Mutating a minibinder against ribonuclease P protein

The starting design is an 87-residue minibinder that lays a helix and a strand against the ribonuclease P protein component from Actinomycetaceae. The structures and outcomes described here are all computed rather than measured, and the predicted effects on binding may be mistaken.

Target sequence: MLPADHRMRRSVEFVQAMRGARGRTKRLVVSIYTPSTQDVISAGSSADLHPVKVGFVVPKSVGNSVLRHRLSRQLRHILRDRLPQFTAGELVAVRALPAARGVTSQELAADVDEGIRRARNKAERASSSTCGRQQPGALTTNAESGAQRTDEVGVVAEGQGGQP

Starting binder: GLEEMIELVLALAMDELKEFFEENKDKIKSREEFRTKLLKFFKKNGLFDVSFYNMDDDEPQYYVPYNDEKIIELVVDVFYKYYKENQ

Here is the predicted structure of the unmutated complex.
Amino acid sequence: MLPADHRMRRSVEFVQAMRGARGRTKRLVVSIYTPSTQDVISAGSSADLHPVKVGFVVPKSVGNSVLRHRLSRQLRHILRDRLPQFTAGELVAVRALPAARGVTSQELAADVDEGIRRARNKAERASSSTCGRQQPGALTTNAESGAQRTDEVGVVAEGQGGQP
Amino acid sequence: GLEEMIELVLALAMDELKEFFEENKDKIKSREEFRTKLLKFFKKNGLFDVSFYNMDDDEPQYYVPYNDEKIIELVVDVFYKYYKENQ
């Protein structure tokens, strides 16, 4: 049995992940794309979706190449420990902010956990606000609708509630 | 390609651009003023010269070079059009 491949290799995967629900913290932004019910149906079952893929977005403003390499290693280690909380078909991007420079893995892990939590909360609100409606792609219109709440988003809701 | 780069920049900066447009509502009078403010905003938010890594490889998969003048001007044109449409 081959190990699961969690590598995000294609630009479209990065784009899709970053267009997902965002959870911003002091040091980073976590973006999570969760497949729609239609994507699950098209695949035949959730077992036919790719394993979760994770990518890291590290701007040059974070530091020199040594610092960026160390930061990317820290984030990869942190996210590897958290892979079980994601589901098949999800795409996750973690973007470092300048405040991530030179911080400990413990601080980064705390921010990752908070970013995931905030991203999951935002996904729940966004799907209730924009379900089935064609909004202009303008960035400003989505900010106002994202504050409303709902309780369910079909199949995806079970994954969020099941994680410790 | 240029289309992929524009989509990466849009996806990367989506929430930050909302903040930028709100902060600058009705305040920017020209493309040149917009360009200056946008590029400072990108730098402030770590949206310049961005490397993309996967879970296993030490080398980045992609690099978005905001220092390419042709790419910069296309990005500015796209975002300035959105800015004007959202005033």

The binder's first helix rests Leu8, Ala11 and Leu12 on the target helix bearing Val15 and Met18, while its Glu16 forms salt bridges with target arginines. Binder residues 49 to 53 pair as a strand with target residues 56 to 60. In the following loop, binder Met55 lies among target Val54, Phe56, Leu79 and Leu83, and binder Asp56 and Asp58 pair with target Arg80 and Arg76. Every mutation is in the binder, and each variant is compared with the parent, the best design so far.

1. E7V/L8D comes out behind in the prediction. Binder Leu8 packs against target Ser11 and Val15, whereas aspartate only grazes them, and position 7 stays peripheral. A short, charged side chain probably makes a poor cover for the target's valine.

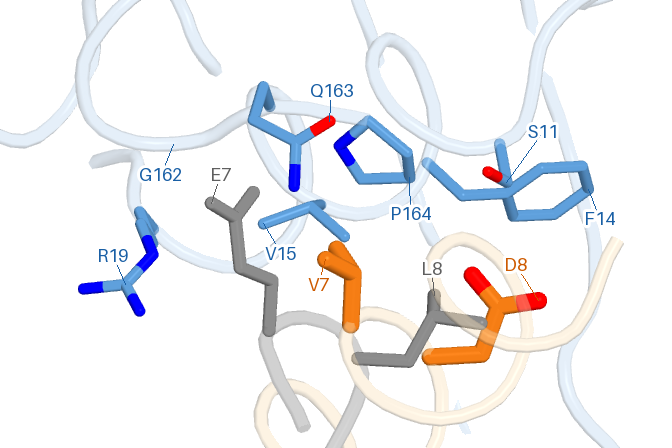
L8D and E7V near target Ser11, Val15 and Arg19, with old side chains in gray, new ones in orange and target residues in blue. Throughout, dashed lines are the polar contacts of just the one model drawn; the text goes by what most predictions agree on, which may be fewer bonds.

2. L12F/N54P finishes level with the parent, which is kept. In the first helix, Phe12 retains the leucine's contacts with target Met18 and Arg95 and also reaches Val57. In the loop, Pro54 still lies against target Arg7 and Met8 and adds Arg9. The extra packing brings no net advantage.

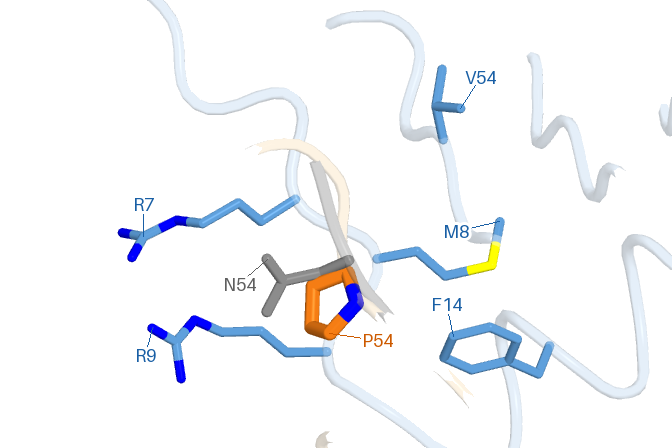
N54P beside target Arg7, Met8 and Arg9.

3. F52M/E73D/N86A leaves the prediction about where it was, and is not adopted. On the binder's strand, Met52 keeps the phenylalanine's packing with target Phe14 and Val57 but loses Met18. A flexible hydrophobic side chain seems an adequate substitute. Binder positions 73 and 86 have no lasting contact with the target.

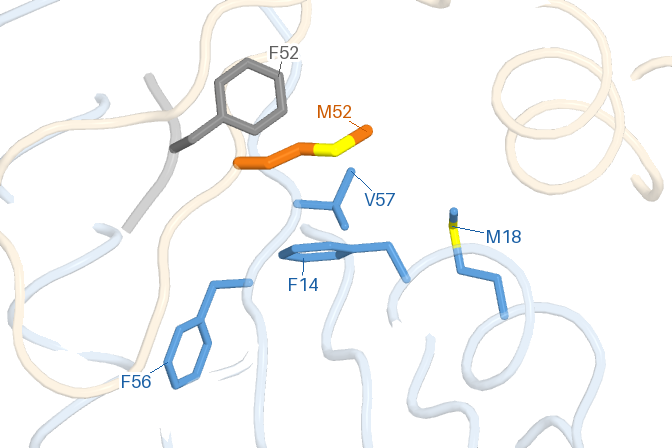
F52M among target Phe14, Met18 and Val57.

4. With A11L/E16Y/G46E, the prediction is again even and the parent stays. Binder Leu11 reaches target Arg19 but lacks the alanine's backbone hydrogen bond to Arg22, and Tyr16 gives up the glutamate's salt bridges. As the binder shifts, its Glu46 engages target Lys60 and Ser61, and its Asp15 pairs with Arg24. Gains and losses may cancel.

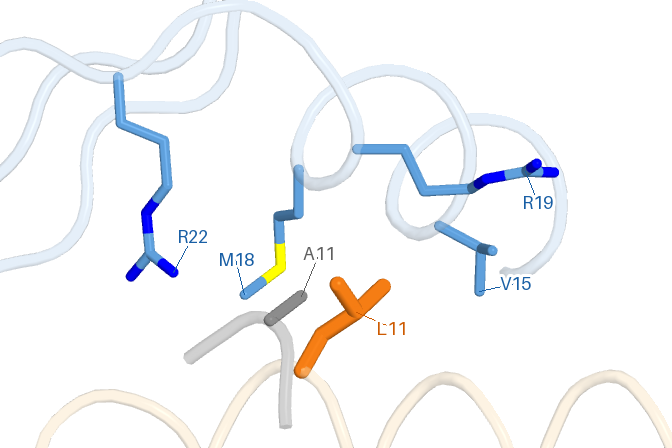
A11L near target Val15, Met18, Arg19 and Arg22.

5. K18G/Y62V comes out neither ahead nor behind, and is set aside. Tyr62, on the binder's second strand, hydrogen-bonds to the backbone of target Arg9 and Ser11 and packs against Phe14. Valine merely brushes Ser11, so those contacts appear dispensable. Binder position 18 makes no persistent contact.

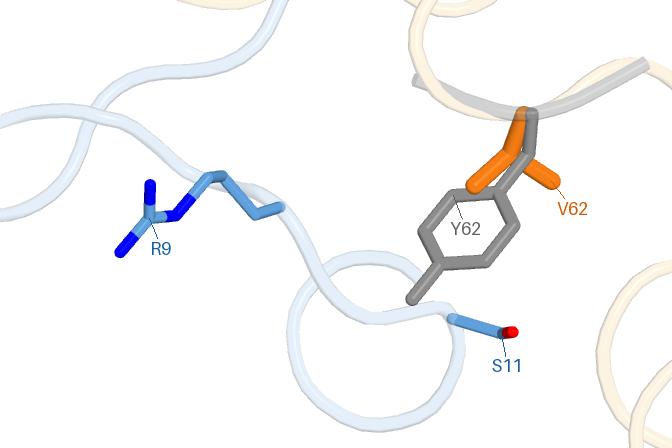
Y62V near target Arg9 and Ser11, with the old binder laid onto the new pose.

6. D49A/N54Y/M55Q falls far behind in the prediction. The model cannot place this binder with confidence, so its new contacts are unknown. In the parent, Asp49 lies against target Lys60, Asn54 against Arg7 and Met8, and Met55 in a largely hydrophobic pocket. Polar glutamine would suit that pocket poorly, although any of the mutations could contribute.

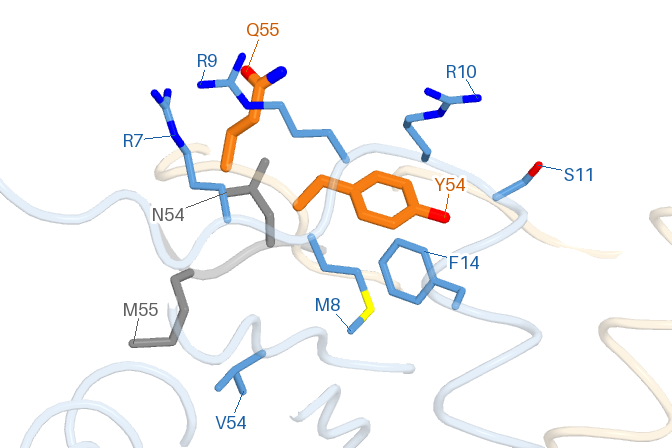
M55Q and N54Y superposed on the parent's pose, near target Arg7, Met8 and Val54.

7. L10A/D58E/Y62H comes out ahead in the prediction and becomes the parent. Binder His62 preserves the tyrosine's hydrogen bonds and its packing on target Ser11 and Phe14. Glu58 loses the aspartate's salt bridge to target Arg76, which now bonds to the backbone of binder Asn54. Position 10 has no regular contact before or after. These exchanges do not clearly explain the gain.

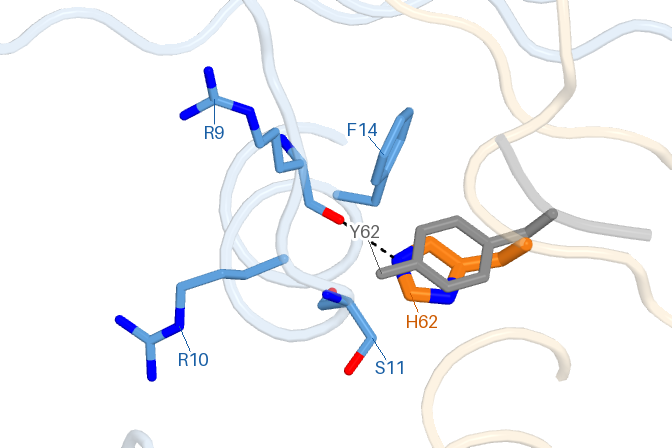
Y62H beside target Arg9, Ser11 and Phe14, with the old binder laid onto the new pose.

8. The prediction puts E3K/F52L/N54G behind. Binder Leu52 holds target Phe14 but loses Met18 and Val57. Gly54 only skims the surface where asparagine packed against target Arg7 and Met8, and the backbone bond to Arg76 goes. The pose shifts, plausibly because the strand's end has less support and more freedom. Binder position 3 stays clear of the target.

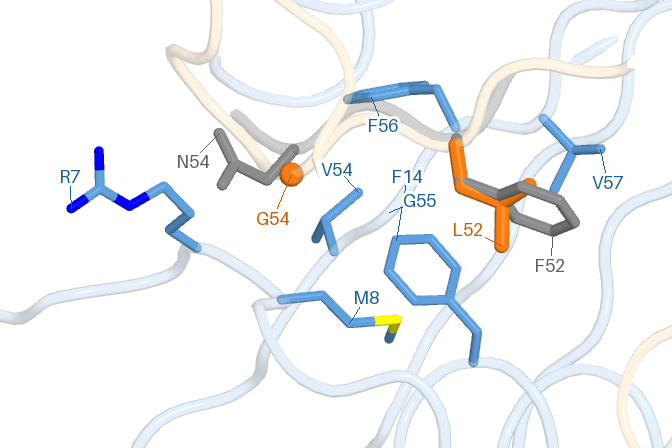
N54G and F52L near target Arg7, Met8, Phe14 and Val57.

9. E7R/F21W/N54M comes out far behind, with no reliable predicted placement. In this parent, Glu7 forms a salt bridge with target Arg19, so arginine would bring like charges together. Methionine may also be too long for the binder's position 54, beside target Arg7 and Met8. Binder Phe21 makes no sustained target contact, but tryptophan there could disturb the fold.

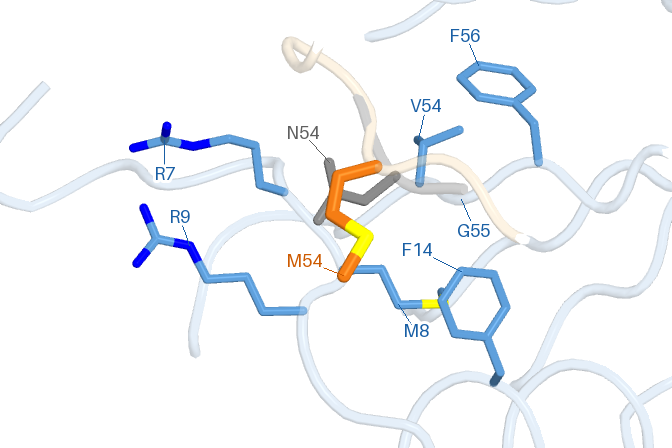
N54M beside target Arg7, Met8 and Phe14.

10. E3K/E4K/E7N moves ahead in the prediction and is carried forward. In the binder's first helix, Lys4 packs against target Ser11, which glutamate only brushed, and Lys3 makes no lasting contact. Asn7 gives up the salt bridge to target Arg19, while binder Asp49 gains one with Lys60. No single mutation can be credited, but removing acidic residues can evidently help even against an arginine-rich target.

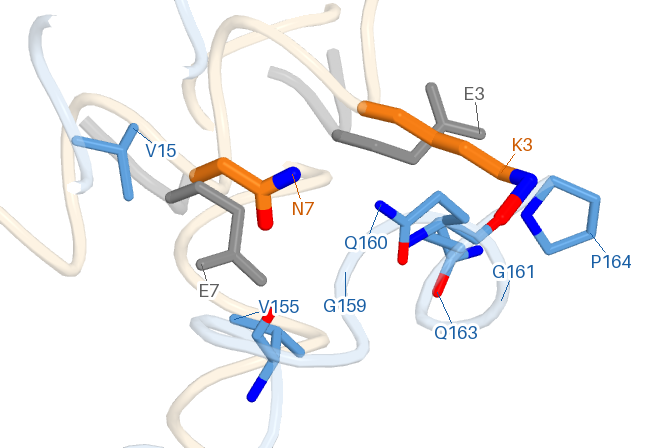
E7N and E3K near target Val15, Val155 and Gln160.

11. A10G/L12W/V50I trails the parent by a wide margin in the prediction. Binder Trp12 keeps the leucine's contacts and adds target Val57 and Pro59, while Ile50 packs on Pro59 as valine did. Gly10 loses a slight touch on target Val153 and Val156, and binder Asn54 loses a hydrogen bond to Met8. The contacts explain little; glycine may weaken the helix, or the larger side chains may crowd each other.

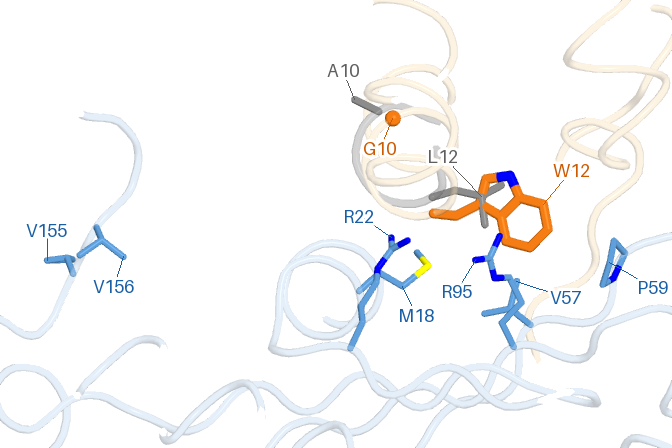
L12W and A10G near target Met18, Val57, Pro59 and Arg95.

12. L17Y/S51I/Y53P also lands far behind, and the prediction offers no dependable pose. The parent's Ser51 and Tyr53 pair through their backbones with target Val58 and Phe56, while its Leu17 sits outside the interface. Proline has no amide hydrogen to donate and fits poorly in a strand, so disrupted pairing is a likely cause.

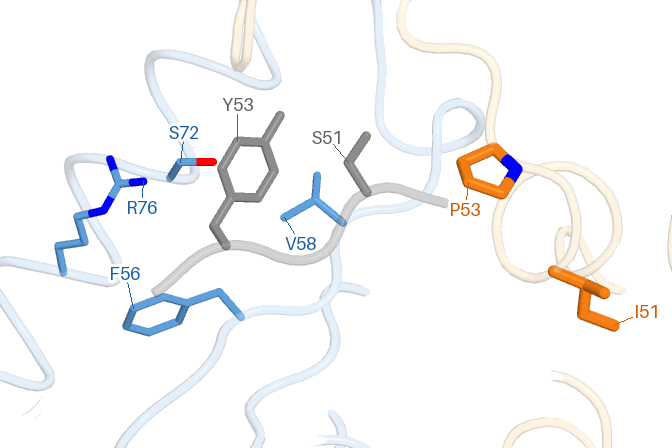
Y53P and S51I superposed on the parent's pose, near target Phe56 and Val58.

13. For N45W/F52L, the prediction is far behind the parent's. Binder position 45 is peripheral with either side chain. Leu52 keeps target Phe14 and Val57 but loses Met18, and the pose shifts, taking binder Lys4 and Leu8 off target Ser11. Methionine lost Met18 without penalty in variant 3, so leucine's branched shape is the likelier problem, though Trp45 may share the blame.

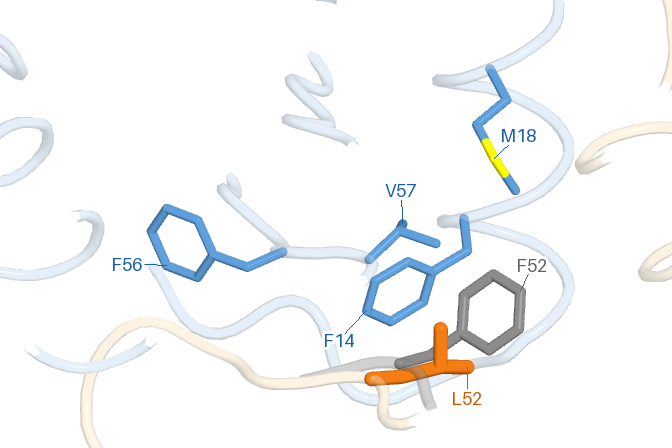
F52L among target Phe14, Met18 and Val57.

14. G46A/V50A/D56N comes out a long way behind in the prediction. In the binder's loop, Asn56 replaces the aspartate's salt bridge to target Arg80 with a hydrogen bond. Ala50 still meets target Pro59, with less nonpolar surface than valine, and position 46 remains at the rim. The lost charge and smaller side chain may both matter.

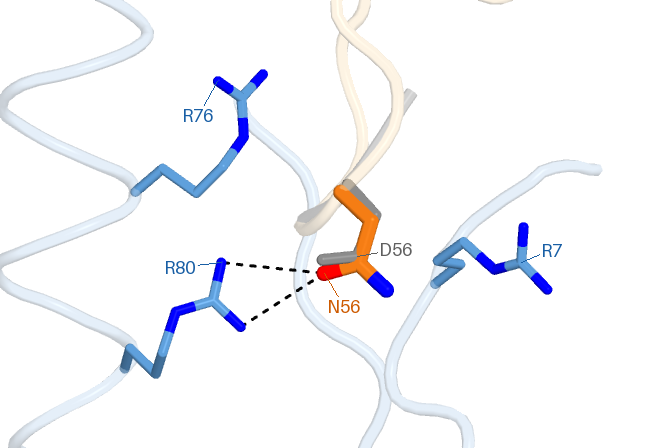
D56N near target Arg7, Arg76 and Arg80.

15. L8I/S51D/D56M ends up behind in the prediction. Binder Ile8 keeps target Val15 but loses Ser11. Asp51 preserves the strand pairing and gains a salt bridge to target Arg68, while Met56 forfeits the one to Arg80. Together with variant 14, this suggests that the binder's charge at position 56 is worth keeping.

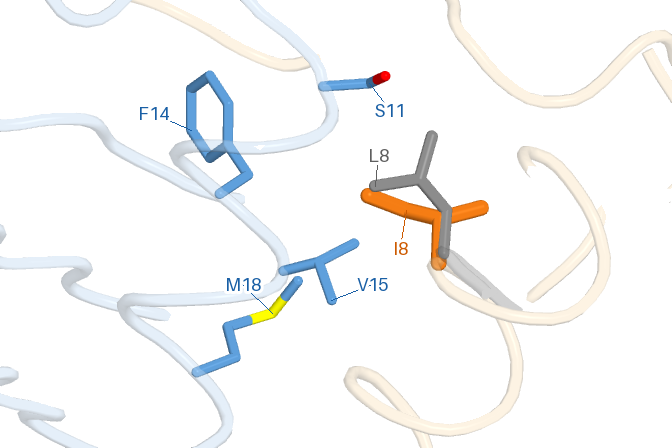
L8I near target Ser11 and Val15, with the old binder laid onto the new pose.

16. N54G/M55E drops far behind in the prediction. Binder Glu55 forms a salt bridge with target Arg80 but abandons the methionine's packing against His6, Phe56, Leu79 and Leu83. Gly54 again makes only glancing contacts where asparagine packed and hydrogen-bonded. An ion pair appears to be poor compensation for an emptied pocket and a looser loop.

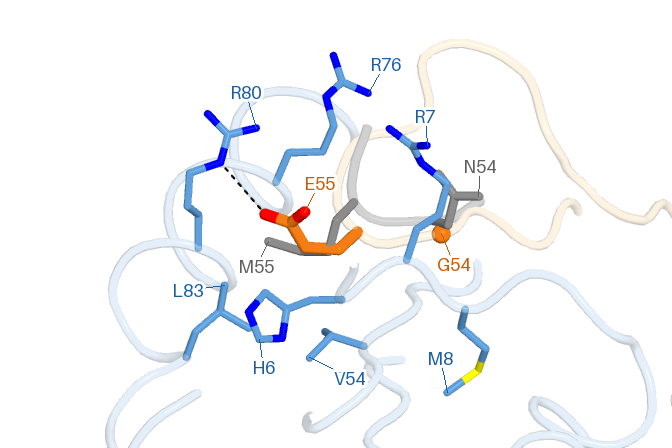
M55E and N54G near target Arg7, Val54, Arg80 and Leu83.

17. L47F/Y82N comes out ahead in the prediction and replaces the parent. Phe47, in a binder loop, only grazes target Arg95, as leucine did. Asn82, in the binder's third helix, gives up the tyrosine's packing on target Glu152 and Val153, and binder Leu12 loses touch with Arg95. The contacts do not account for the improvement.

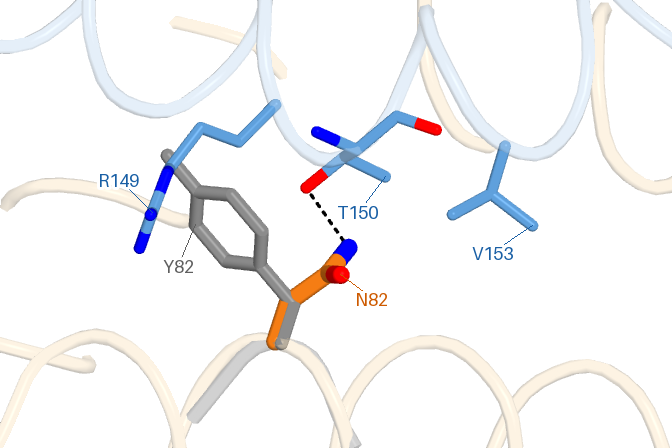
Y82N near target Arg149, Thr150 and Val153, with the old binder laid onto the new pose.

Variant 17 is the best design overall, combining E3K/E4K/E7N/L10A/L47F/D58E/Y62H/Y82N. It comes out far ahead of the starting design in the prediction, and its interface is modelled with confidence.

Final binder: GLKKMINLVAALAMDELKEFFEENKDKIKSREEFRTKLLKFFKKNGFFDVSFYNMDDEEPQHYVPYNDEKIIELVVDVFYKNYKENQ

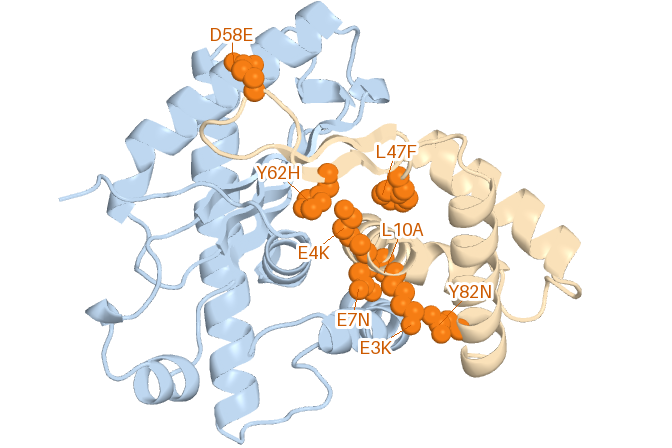
The final complex, with the target in pale blue, the binder in pale orange and side chains that differ from the start as orange spheres.

Because the mutations were tested in groups, preferences at single positions remain inferences. The predictions favor a binder whose residues 49 to 53 pair with the target's strand, with Val50 on target Pro59 and phenylalanine or methionine at 52 against target Phe14 and Val57. In the loop they favor asparagine or proline at 54, hydrophobic Met55 in the pocket by target Phe56, Leu79 and Leu83, and acidic Asp56 facing target Arg80. The binder's first helix does well with Leu8 on target Val15 and leucine or phenylalanine at 12 on target Met18, while positions 16, 58 and 62 accept some change. The predictions argue against a charge at binder position 8, leucine at 52, proline at 53, glycine or a large side chain at 54, a polar residue at 55 and a neutral one at 56.